A binder for the helical face of FlgN, from Streptococcus, had a mixed surface to deal with. Leucines, isoleucines and valines lay among acidic and basic side chains, so covering the oily patches also meant approaching charged groups that are costly to pull out of water.

The target sequence: MLIINEELLAIDQAIDSLVLHFLRLPEVENYRLKRQKLENTRELQELLLEFQELKESYDKAKEYESFRPDVRDLKRQVLRMKRQIDLNEVVIGYRQAEFDLQIILASLGEEVAQAISNQIFIDTRLPLAPHKPHHKKGDTNIKEKMSHD

The starting design, a 69-residue minibinder: DIIEEFASKIWERFLEKLLDALGGDEDDDFYYDEDDYSYEELFELAEYVFKLFIKFLKKIYKKIKKEKQ

In silico complex, binder last:
């Protein structure tokens, strides 16, 4: 490695700072609480396991669905159980918390991609496809609306 | 290409560190909801990480160009 270890270390330290600031978000605390509740709800965990087993059985048989009534019945059972899970309040809360974090992460990724695109366009004729293209999002709205007290 | 590949590695390193921290069963009593959280500071820090990356690439490019000629 060349004499660039100091710059790489500075980048890594800045990444550590970004992680620490991200972890202070109330959305992260909410996500941890919802995940803990999901994992600690025994009846729901049993239902999720049962659903996984039922879905695996259907996946193995699904190519015969069009001419086997028992496979069509299996599909209906899978869909009924999926609805039961999707309507569970603990599941809904967990998915909402996960979505809220994903919105913040997408905004951060968009910020990085925008900065890359601006720099590439000015300096050289490098590829114009940044890691995350920045377009068609209300950046200001995302920055201000991601957290509610 | 090299810039895009390196930027992707920086993002992946951030995600790796974040997911490690989220996946751990750490003590959450250090939660700091006492102050108003500034999302502006979070996004400025992300931009700062990128600026350090670009500064690093410019330094490497200059060295390579000097050594070739």
């Amino acid at each position: 490695m060349l004499i660039i270890n100091e710059e790489l270390l500075a980048i890594d330290q800045a990444i550590d700072s970004l992680v620490l600031h991200f972890l202070r978000l109330p959305e992260v605390e909410n996500y941890r609480l919802k995940r803990q509740k999901l994992e600690n709800t025994r009846e729901l965990q049993e239902l999720l396991l049962e659903f996984q087993e039922l879905k695996e059985s259907y996946d193995k048989a699904k190519e015969y669905e069009s001419f086997r009534p028992d496979v069509r019945d299996l599909k209906r059972q899978v869909l009924r159980m999926k609805r039961q899970i999707d309507l569970n309040e603990v599941v809904i809360g967990y998915r909402q918390a996960e979505f809220d974090l994903q919105i913040i992460l997408a905004s951060l990724g968009e910020e990085v991609a925008q900065a890359i695109s601006n720099q590439i366009f000015i300096d050289t004729r490098l590829p114009l496809a940044p890691h995350k293209p920045h377009h068609k999002k209300g950046d200001t709205n995302i920055k201000e609306k991601m957290s509610h007290d | 290409d090299i810039i895009e590949e390196f930027a992707s590695k920086i993002w992946e390193r951030f995600l790796e560190k974040l997911l490690d921290a989220l996946g751990g069963d750490e003590d959450d009593d250090f939660y700091y909801d006492e102050d108003d959280y500034s999302y502006e500071e979070l996004f400025e820090l992300a931009e700062y990480v990128f600026k350090l990356f670009i500064k690093f690439l410019k330094k490497i490019y200059k060295k390579i160009k000097k050594e070739k000629q």

All structures and outcomes here were computed, and no experiment backed them. Each round mutated the best design so far, called the reference. Mutations were always in the binder, whose two helices were joined by a loop.

## Round 1: E4K and R13V

Making E4K and R13V in helix 1 was predicted to be neutral. Neither the starting design nor the variant could be placed reliably on the target, leaving no contacts to compare. The start remained the reference.

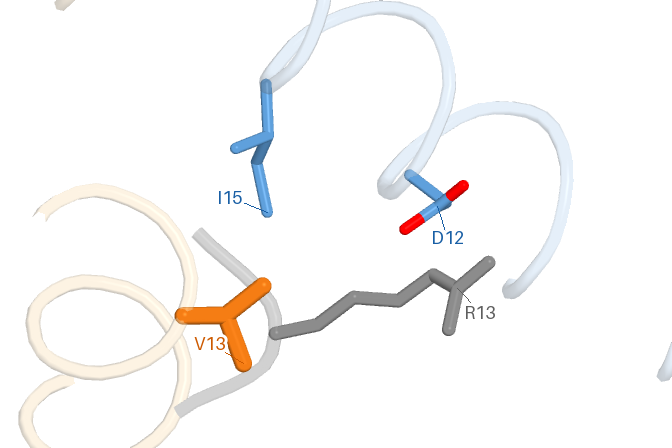
R13V beside target D12 and I15, with the old side chain gray, the new one orange and target residues blue. These views use one predicted model apiece and draw its polar contacts as dashes; some don't hold up in repeat predictions, and the text doesn't count them.

## Round 2: D29F, D35K and L45A

The loop mutations D29F and D35K, with L45A in helix 2, outperformed the start in silico and were carried forward. The binder now had a credible pose, with A45 against target L18 and H21, while F29 and K35 made no lasting contact. The smaller alanine may have let the helix settle closer, although the loop also lost negative charge, and the effects could not be separated.

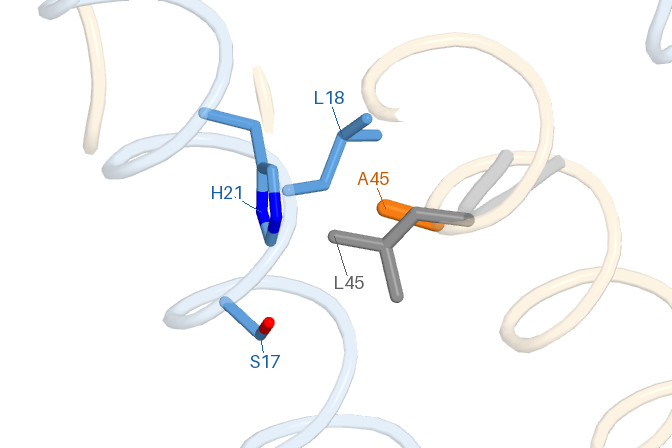
L45A with target S17, L18 and H21.

## Round 3: I10L, L22M and L52M

Combining I10L and L22M in helix 1 with L52M in helix 2 was computed to be strongly unfavorable, and the set was dropped. In the reference, I10 lay against target I11 and I15, and L52 against target A10 and I11. Binder L22 touched target L23 and made a backbone hydrogen bond to target R35. The variant lost its reliable placement despite staying hydrophobic, suggesting that shape mattered at one or more of these positions.

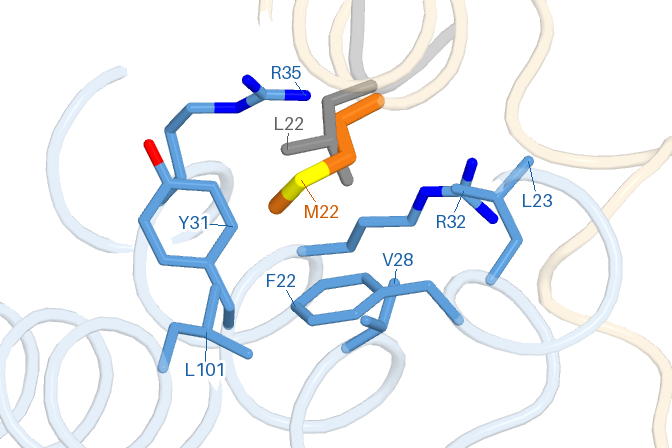
L22M laid onto the earlier pose, near target L23, Y31 and R35.

## Round 4: A7I and E47L

A7I in helix 1 and E47L in helix 2 came out neutral in the prediction and were not kept. I7 rested on target I116, which alanine had only grazed. L47 removed a negative charge near target E111 but merely brushed target A115. Meanwhile, binder F53 lost contact with target I116, perhaps cancelling any gain.

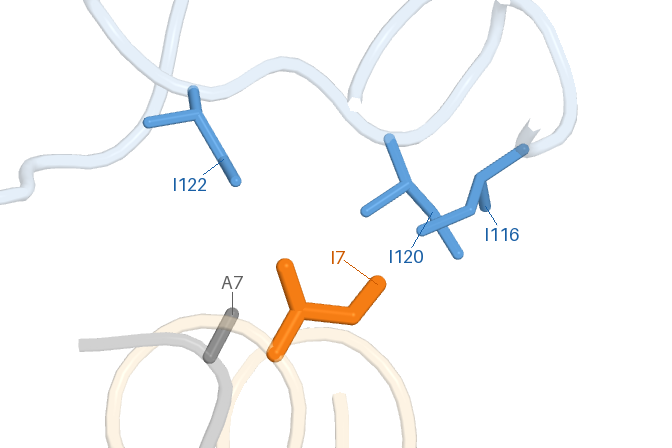
A7I with target I116, I120 and I122.

## Round 5: L22I and L42I

With L22I in helix 1 and L42I in helix 2, the design underperformed in silico, so the reference stood. Binder L22 had met target L23, and L42 had covered target H21 and F22, but the variant had no dependable pose. Isoleucine branches closer to the backbone than leucine, which may have spoiled the fit at either site.

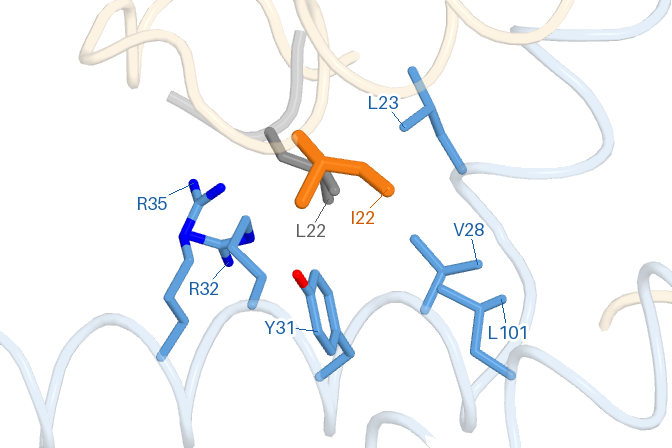
L22I among target L23, V28, Y31 and R35.

## Round 6: F14L and I60T

F14L in helix 1 plus I60T in helix 2 was predicted to be highly deleterious and was discarded. The F14 ring had spanned target I15, L18, V19, L105 and L108, whereas I60 only skimmed target I4. The variant could not be positioned with confidence. Losing the broad ring seemed the likelier cause, though it was not tested alone.

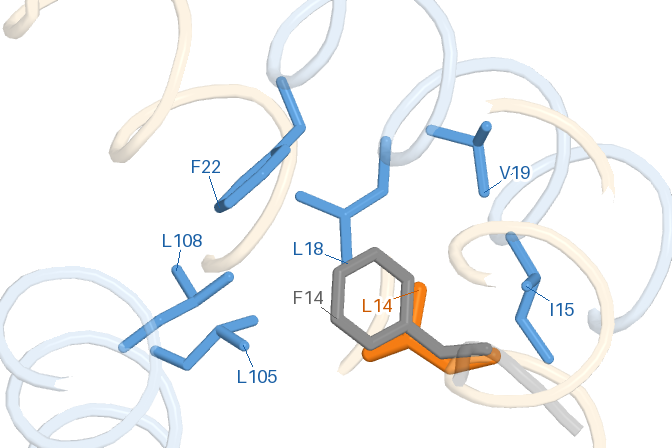
F14L overlaid on the earlier pose, with target I15, L18, V19, L105 and L108.

## Round 7: K17Q and L52V

The pair K17Q (helix 1) and L52V (helix 2) underperformed badly in silico and went no further. K17 had formed salt bridges with target D12 and D16, which uncharged glutamine cannot replace. Valine also offered less reach toward target A10 and I11. Either loss could have explained why no trustworthy pose emerged.

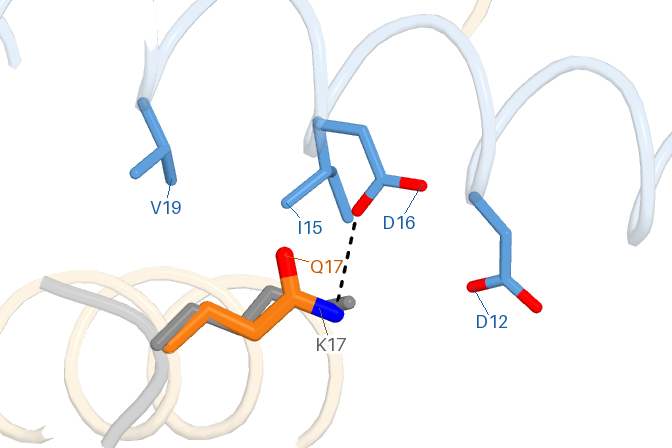
K17Q with target D12, I15 and D16.

## Round 8: Y37S and Y39M

Y37S in the loop and Y39M in helix 2 were computed to be favorable and entered the reference. Y37 had made no stable contact, but S37 nestled against target H21 and R24, hydrogen bonding to their backbones. M39 gave up tyrosine's contact with target L25 and hydrogen bond to target E27, meeting target I104 instead. Binder L42 also gained target L18, while A46 lost target L108. A small serine plausibly let the loop come close enough for backbone pairing, though methionine may have contributed too.

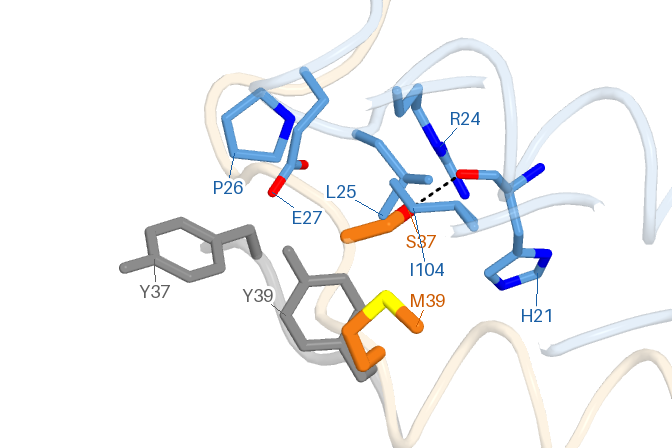
Y37S and Y39M with target H21, R24, L25, E27 and I104.

## Round 9: D36Y, L42K and Y61F

D36Y in the loop, together with L42K and Y61F in helix 2, was predicted to be severely deleterious and was rejected. L42 had sat among target L18, H21, F22 and L108, whereas K42 paired with target E29 in a shifted pose. Position 36 left target P26 to graze target H21, and F61 found target I116. Other contacts appeared too, but binder I10, F14 and L18 each lost a hydrophobic partner. A charge in the oily site at position 42 probably drove the rearrangement.

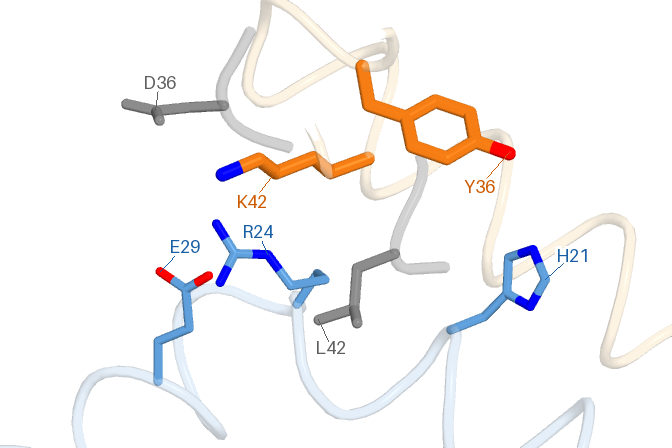
L42K and D36Y near target H21, R24 and E29, with the old binder laid onto the new pose.

## Round 10: L18D and L42N

L18D in helix 1 and L42N in helix 2 greatly underperformed in silico, and neither was retained. Binder L18 had lain against target V19, F22 and L23, and L42 had also touched target F22. The variant had no convincing placement, consistent with polar groups being poor partners for this greasy patch.

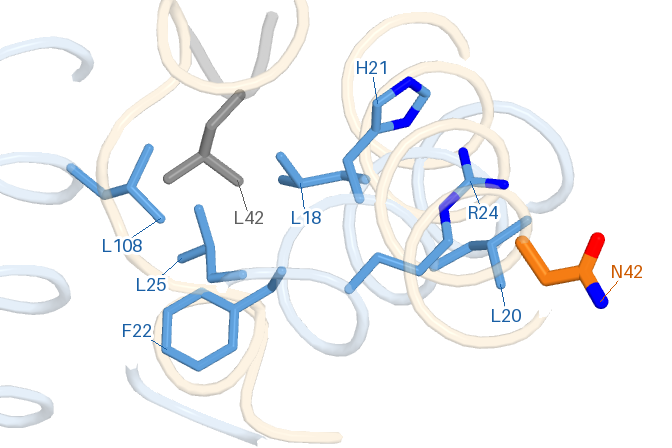
L42N superimposed on the earlier pose, with target L18, H21, F22 and L108.

## Round 11: E47M and K63E

Two helix 2 mutations, E47M and K63E, were predicted to be beneficial and were adopted. E47 had faced the like charge of target E111, while M47 lay along target E111, V112 and A115. Binder A46 also regained target L108, and position 63 had no persistent contact either way. Since leucine had removed the same charge in round 4 without a net gain, methionine's flexible reach may have mattered, but the accompanying mutations differed.

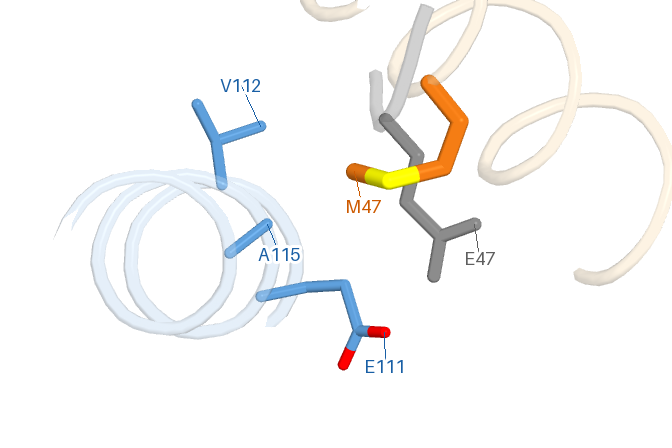
E47M with target E111, V112 and A115.

## Round 12: K17Y and A46L

Introducing K17Y in helix 1 and A46L in helix 2 was computed to be very unfavorable, leaving the reference unchanged. No reliable pose remained. Tyrosine could not supply lysine's charge to target D12 and D16, and leucine may have overfilled the space where A46 met target L18 and L108.

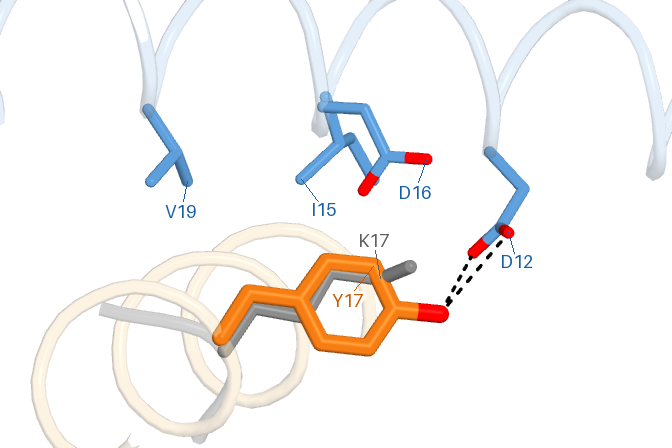
K17Y beside target D12, I15, D16 and V19.

## Round 13: D1S, D28K and D36P

D1S at the N-terminus, with D28K and D36P in the loop, outperformed the reference in silico, and the variant took its place. P36 preserved the contact with target P26 while removing an acid near target E29. Positions 1 and 28 had no settled contacts before or after, and binder F50 lost target Q119. Less repulsion or a stiffer loop could have accounted for the gain.

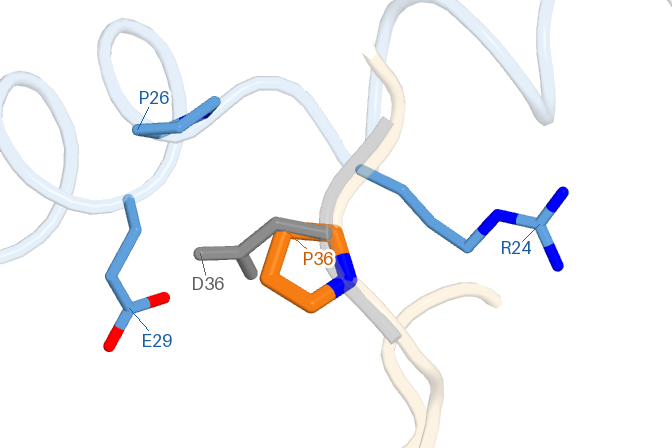
D36P with target R24, P26 and E29.

## Round 14: W11F and K17R

W11F and K17R, both in helix 1, were predicted to be deleterious and were set aside. The smaller F11 ring still met target G109 but no longer reached target L108. R17 kept the salt bridge to target D16, losing the one to target D12 and the contact with target I15. Either change might have been responsible.

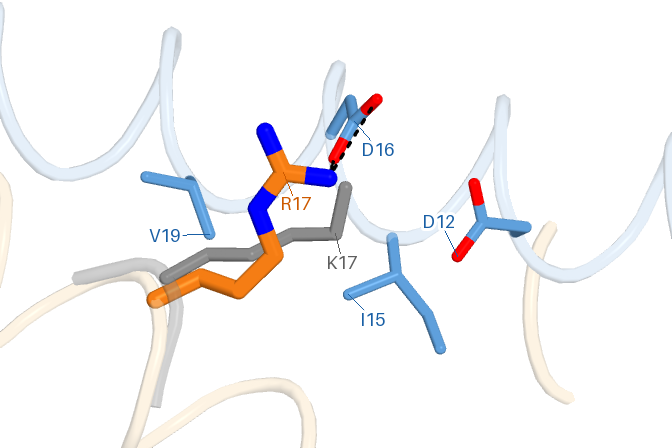
K17R with target D12, I15 and D16.

## Round 15: K17R, F50L and F56E

K17R, now joined by F50L and F56E in helix 2, was computed to be unfavorable, and none was kept. This time R17 bridged target D12 and D16, and L50 preserved contact with target A115 and I116. Suspicion therefore fell on F56E, which replaced a ring covering target I4, E7, L8 and I11 with an acid beside target E7. Binder I10 also lost target I11, and K59 lost target I3.

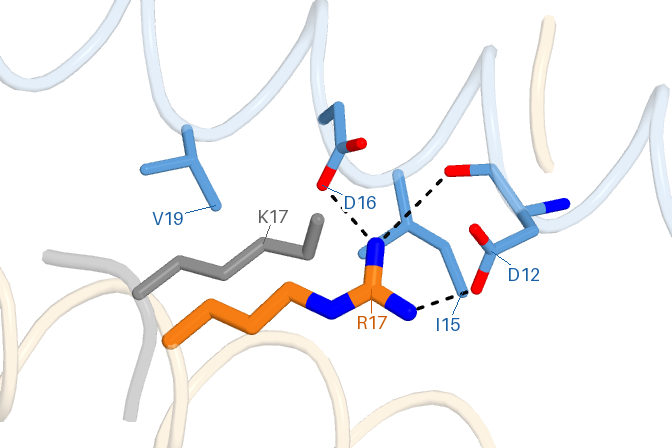
K17R near target D12, D16 and V19.

## Round 16: R13E, K17R and E41D

R13E and K17R in helix 1, with E41D in helix 2, were predicted to be neutral, so the reference held. E13 lost the salt bridge to target D12 but still touched target I15. R17 paired with target D12 and D16 and hydrogen bonded to the former's backbone, perhaps compensating. Position 41 still only brushed target H21. Elsewhere, binder F29 and Y31 gained target R32 and L20 respectively, while I10 lost target I11.

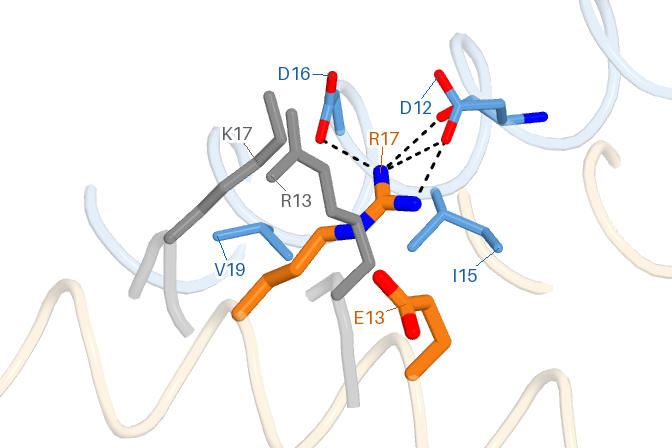
K17R and R13E with target D12, I15 and D16.

## What this target wanted

The best design came from round 13 and carried D1S, D28K, D29F, D35K, D36P, Y37S, Y39M, L45A, E47M and K63E. It far outperformed the start in silico and had a confidently predicted interface.

Its sequence: SIIEEFASKIWERFLEKLLDALGGDEDKFFYYDEKPSSMEELFEAAMYVFKLFIKFLKKIYKEIKKEKQ

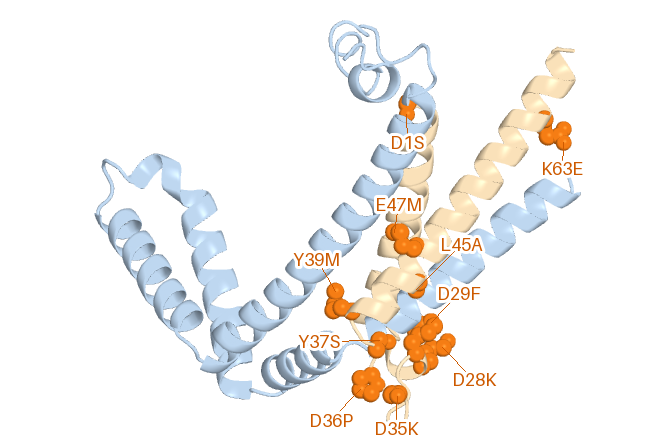
The final complex, with the target pale blue, the binder pale orange and side chains that differ from the start as orange spheres.

The predictions favored a closely fitted hydrophobic face across both binder helices. It had aromatic rings at 11, 14 and 56, isoleucine at 10, leucines at 18, 22, 42 and 52, small alanines at 45 and 46, and methionines at 39 and 47. Around that core, they favored a positive residue at 17 facing target D12 and D16, and a compact loop with P36 and S37 beside target H21, R24 and P26.

Designs fared worse in the models when they put polar groups into the core, shrank its rings or reshaped its aliphatic side chains, even conservatively. Acids facing target E7, E29 or E111 also looked best avoided. Because mutations always came in groups, each of these preferences remained an inference.